# Designing a minibinder against an actinomycete PAS domain-containing protein

Our target is a PAS domain-containing protein from Actinomycetes.

Target sequence: MGRFTSPHRTGTRQSISPWIDYAALFSATPSPCLVLDPDLVIVDVNQAYLRATGRTAEDLIGQHILAAFPDNPGDPNADGVQNLRASLHRVLASQKPDSMGLQKYDIPLAGSPGTFEERWWCPINTPVLAPDGRLSWIIHRVEDVTELVRSAVRSGPQTAAGRGCGRR

Starting minibinder: GAREELLEILLSFQENEGYFPIKDVLILLRVIRDMSLEEVLDILDEAKEKKLEKAREEGDEEREERVRYYFEKMKKDIKRLFEARNQ

Backbone model:
Amino acid sequence: MGRFTSPHRTGTRQSISPWIDYAALFSATPSPCLVLDPDLVIVDVNQAYLRATGRTAEDLIGQHILAAFPDNPGDPNADGVQNLRASLHRVLASQKPDSMGLQKYDIPLAGSPGTFEERWWCPINTPVLAPDGRLSWIIHRVEDVTELVRSAVRSGPQTAAGRGCGRR
Amino acid sequence: GAREELLEILLSFQENEGYFPIKDVLILLRVIRDMSLEEVLDILDEAKEKKLEKAREEGDEEREERVRYYFEKMKKDIKRLFEARNQ
């Protein structure tokens, strides 16, 4: 970005390409995203991600992502850190996107130290390559599917008999 | 029916690209809603074995490891979901 946000550029041969403020696009995007450097340190985060996790940019930027999002100590089967680590390292090694599929990853409840809130996510980790082919960034995108999971869990198997009134 | 739909979703999973569209997650959650845990686990095992067979035929050891990893993770998550249903 130049000193101004104007479309002025070096080299007057440029065609009528619109001037795009990518920082504004990232910030306005409704999909929760953050950006990692190759050491897995959080370097940027959009508003959707902050809303989804209840965190602030001041709290997250500069932290290693695994330190920023520890496992829920109240869940002896918690595997969010393990699976996120594995996914990110596959991206670093392969330089290809990696979906974590459906992932339980509880987050701290604001105002209640040590208390975690159940969350289910669909995370995708996507490399951003420099022109020379080296990995410059990883985009960590999540979607909170907790209410969808809870809705599916509430609907156990049913027989057709005796439940006809529920079948509009 | 639901068994075939679940198996199709699981067989379409692109473990070597690490991609699982959220659309397929939503369909999976809807389809298992009306199934028992035993039925879902049986279908997971069937899909896993089919993908392992394909990976072995291609000599793709990395894909074999990814298939084992993702299906073990899915089984763990499915068991968690059904445990919550019984509460």

Every structure and binding effect here comes from computation, and none is an experimental measurement.

## Helix 4 and the target around N83

We begin with K73N, in helix 4 of the binder, which is predicted to weaken binding. The lysine lies against the target's N83 and hydrogen-bonds to Q103 and the backbone of M100 and L102. Asparagine holds no lasting contact, probably because it is too short to reach that loop. The starting design remains the incumbent, our best so far.

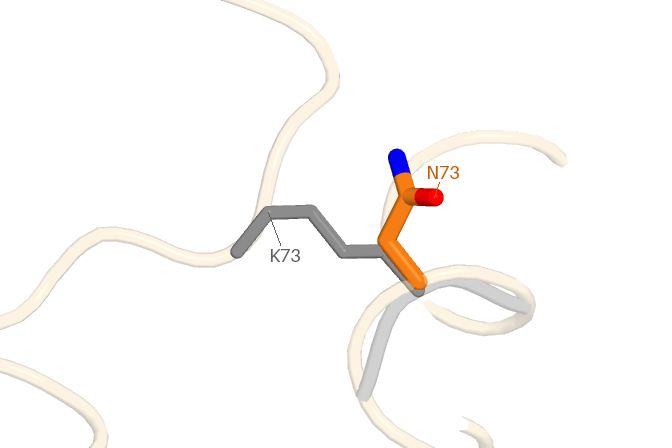
K73N, with the old side chain in gray and the new in orange; target residues, blue in these close-ups, are too distant to appear here. These views use one predicted model apiece and draw its polar contacts as dashes; the text counts only contacts that most of the models share.

Move one turn back along the helix to Y69F, and the design is less likely to bind, by the model. Tyrosine hydrogen-bonds to the target's N83 and rests against R90. Without the hydroxyl, the ring only grazes N83, and the binder's K73 also loses its bond to Q103. We keep tyrosine.

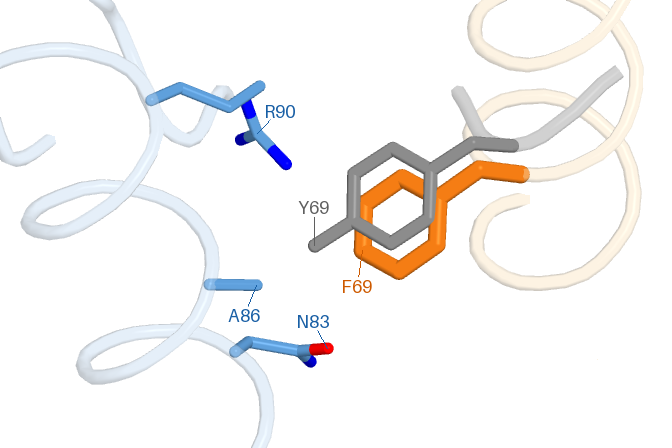
Y69F, with target residues N83, A86 and R90.

Y69A, too, is predicted to impair binding. With the ring gone, this position no longer engages the target, and the binder's K73 and K76 lose their packing on target N83 and N77, respectively. A large side chain here may help seat the whole helix.

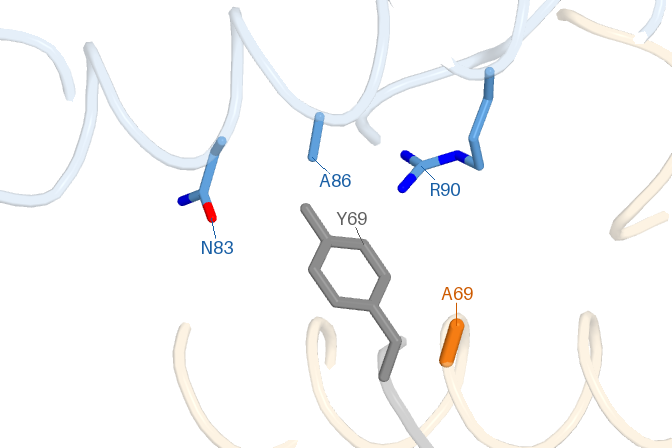
Y69A, shown beside the target's N83, A86 and R90.

Our next candidate, K73Q, is predicted to destabilize the complex severely. The model cannot place this binder with confidence, so we have no new contacts to read. Glutamine is longer than asparagine but still uncharged, which suggests that the target's loop needs lysine's full reach, its charged amine, or both.

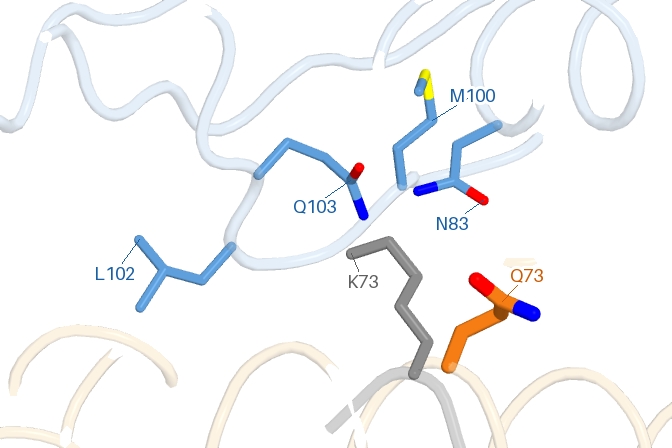
K73Q, with target residues N83, M100, L102 and Q103.

## The loop before helix 2

P21G is predicted to improve binding. The proline, in the binder loop leading into helix 2, has no persistent contact with the target, and glycine merely brushes the target's C122. Contacts hardly explain this, though trading a rigid residue for a flexible one might let the loop settle more comfortably. We carry G21 forward in a new incumbent.

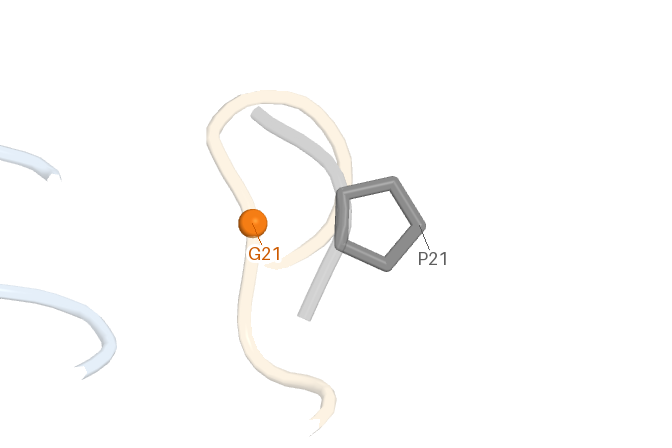
P21G, with no target residue near enough to be drawn.

## Helix 4 along the target's surface

With R80G, the model predicts weaker binding than for that incumbent. This binder arginine forms salt bridges with the target's D75 and D79, hydrogen-bonds to the backbone of N77, and lies against N77, K104 and W120. Glycine gives all of that up and tends to loosen a helix as well, so either effect could contribute. Arginine stays.

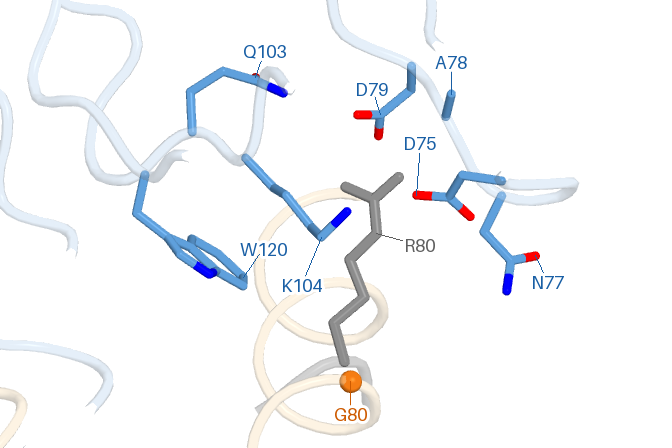
R80G, among target residues D75, N77, A78, D79, Q103, K104 and W120.

Now take Y69W, which is predicted to strengthen binding greatly. In the incumbent, tyrosine bonds to the target's N83 and touches A86 and R90, while tryptophan keeps only the packing on A86. The gains appear in the binder's loop, where F13 meets target G101, and Q14 hydrogen-bonds to D98 and the backbone of S99. A few contacts elsewhere drop away, including the salt bridge from binder R80 to target D75.

So the bond to N83 is dispensable, even though phenylalanine fares poorly without it. Perhaps the larger ring seats the binder in a way that brings its loop against the target. The incumbent now carries P21G+Y69W.

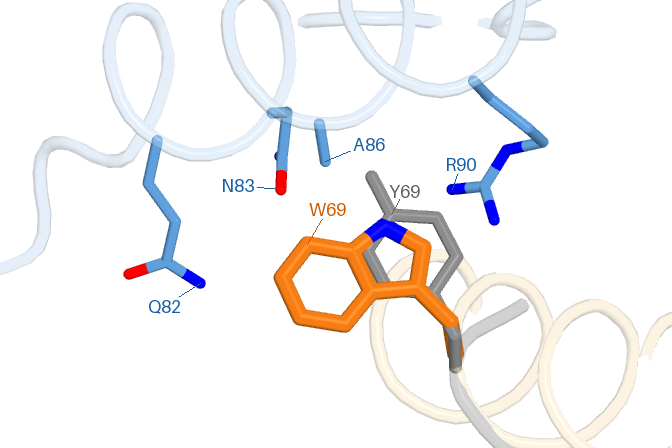
Y69W, with the target's Q82, N83, A86 and R90.

K73L makes the design much less likely to bind, by the model. Leucine preserves the packing on target N83, but its side chain cannot hydrogen-bond to M100, L102 or Q103. A new salt bridge from binder K76 to target D79 does not compensate. Taken with asparagine and glutamine, this points to a need for a long, charged hydrogen-bond donor.

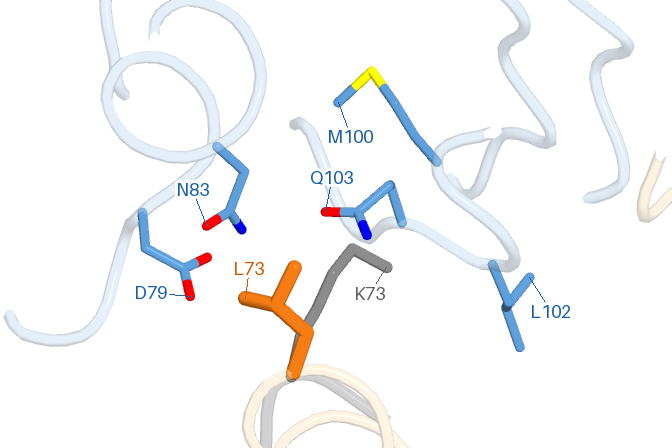
K73L, near target residues D79, N83, M100, L102 and Q103.

For D77V, the prediction is a much less stable complex. The binder's aspartate sits against target W120, whereas valine touches L102 instead. Farther off, binder Q14 loses its bond to target D98, and binder L29 leaves L148. Valine's branched shape suits helices poorly and may shift the fit, although the contacts do not establish a cause.

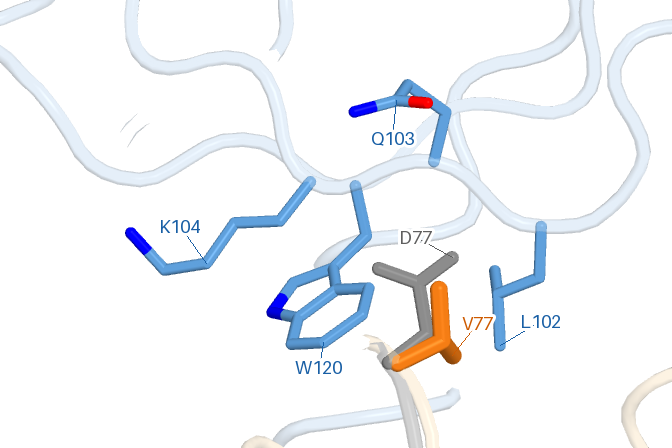
D77V, with target residues L102, Q103, K104 and W120.

R66K preserves the positive charge, yet is predicted to impair binding sharply. Like arginine, lysine lies against the target's R90, and it even adds a salt bridge to D98. But the binder's Q14 and Y70 both lose their hydrogen bonds to that aspartate, and Y19 loses its bond to the backbone of target C122. Lysine may be competing for D98 and disrupting a better arrangement. We keep arginine.

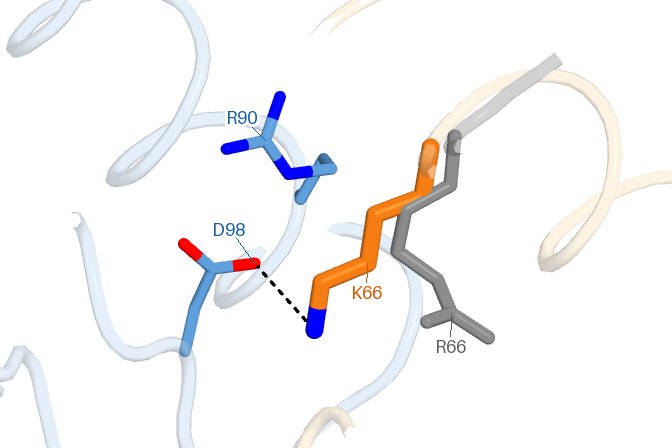
R66K, beside the target's R90 and D98.

## Helix 2 and the target around P157

R33A leaves predicted binding about where it is. Arginine, on the binder's helix 2, rests against the target's G156 and P157, while alanine just skims P157. Losing so much side chain at so little cost suggests a peripheral contact. With no clear gain, the incumbent stands.

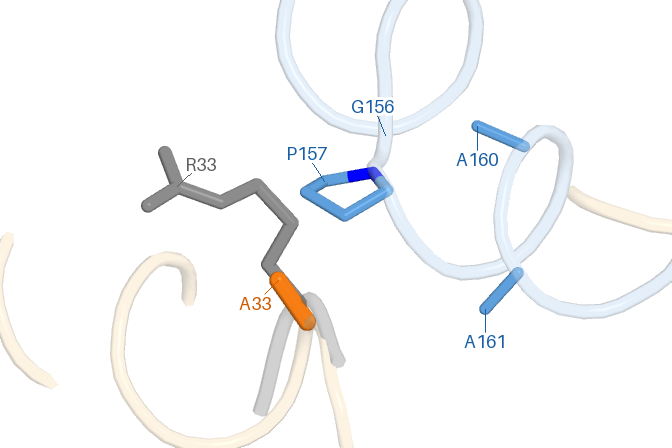
R33A, with target residues G156, P157, A160 and A161.

## Helix 4 opposite A86

Back at binder position 69, W69T is predicted to weaken binding substantially. Threonine loses tryptophan's contact with target A86, and the binder's Q14 also releases D98 and S99, despite new contacts from binder K76 to target N77 and D79. Those Q14 bonds arrive with tryptophan and leave with it, supporting the idea that the large ring helps position the loop. Tryptophan stays.

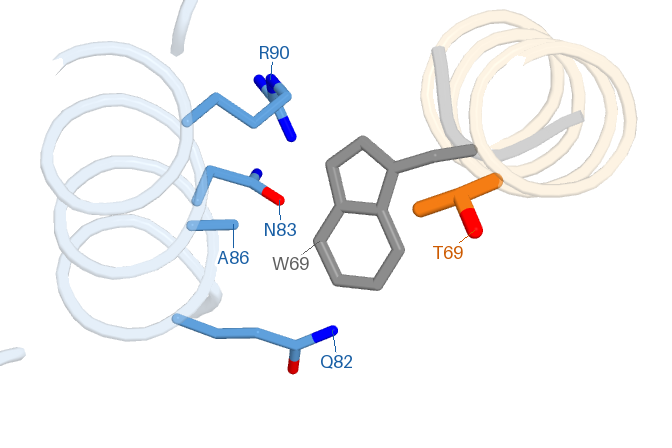
W69T, shown with the target's Q82, N83, A86 and R90.

## Helix 2 and its preceding loop

The model finds L29M about as likely to bind as the incumbent. Leucine sits on a hydrophobic patch formed by the target's L148, V149 and A152. Methionine retains V149 and A152, while the binder's V25 picks up L148. Either nonpolar side chain seems to serve, and we retain leucine.

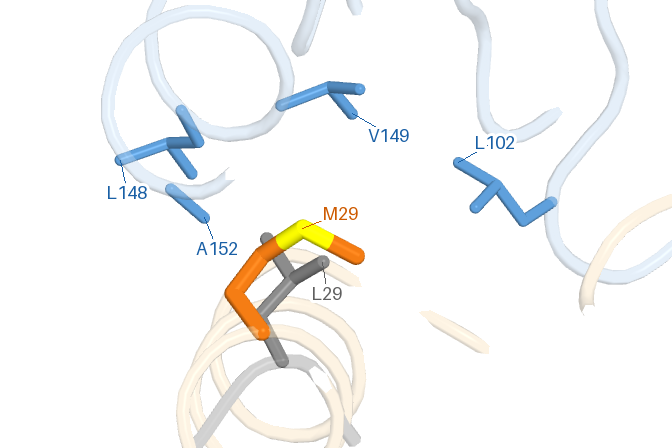
L29M, with target residues L102, L148, V149 and A152.

Y19Q, in the binder's loop, is predicted to destabilize the complex markedly. Tyrosine hydrogen-bonds to the backbone of target C122 and lies across I124 and R141. Glutamine still touches I124 and makes a hydrogen bond to R141, but the backbone bond is gone, as are the bonds from binder Q14 and F20 to target D98 and S99. The ring and hydroxyl probably anchor this loop to the target's strands, so Y19 remains.

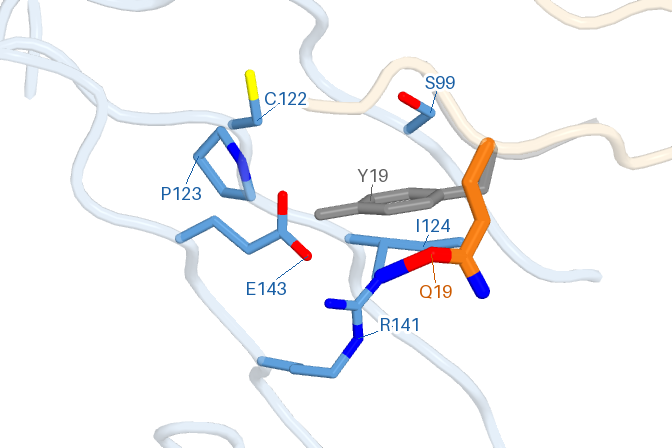
Y19Q, among the target's S99, C122, P123, I124, R141 and E143.

## Helix 4 near R90

E62D has no appreciable effect on predicted binding. Neither acidic side chain holds a contact with the target, so shortening this binder residue plausibly costs little. A few contacts appear elsewhere, including a hydrogen bond from binder Y70 to the backbone of target S99, but the incumbent is unchanged.

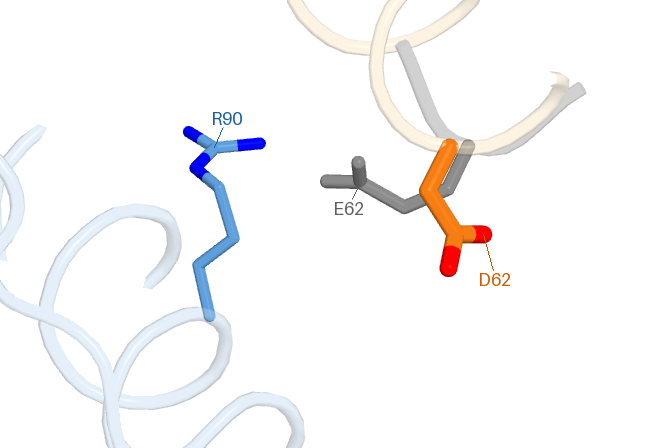
E62D, with target residue R90.

## What the target asks of a binder

Our best design is P21G+Y69W. By the model it is far more likely to bind than the starting design, and its interface is predicted with confidence.

Final sequence: GAREELLEILLSFQENEGYFGIKDVLILLRVIRDMSLEEVLDILDEAKEKKLEKAREEGDEEREERVRWYFEKMKKDIKRLFEARNQ

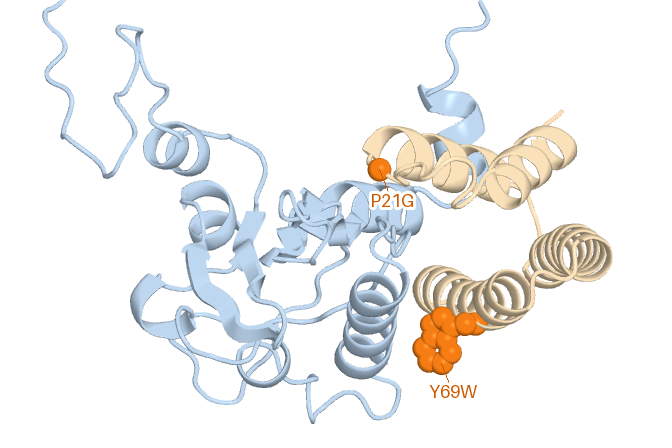
The whole final complex, with the target in pale blue, the binder in pale orange and the side chains that differ from the start as orange spheres.

On the binder's helix 4, the predictions favor tryptophan at 69 against target A86, ahead of tyrosine and the smaller residues tried. They favor lysine at 73, reaching the target's M100, L102 and Q103, over shorter polar or nonpolar replacements. They also favor arginine at 80 beside target D79 and W120, aspartate over valine at 77, and arginine over lysine at 66.

In the binder's loop, they favor tyrosine at 19 against the target's strands and glycine over proline at 21. Helix 2 covers the hydrophobic patch at target L148, V149 and A152, where leucine or methionine serves at binder position 29. Binder positions 33 and 62 tolerate the shorter side chains tried.

Above all, the predictions argue against shrinking the anchors at binder positions 19, 69, 73 and 80, and against disturbing the hydrogen bonds around the target's D98 and S99, even in exchange for a new salt bridge.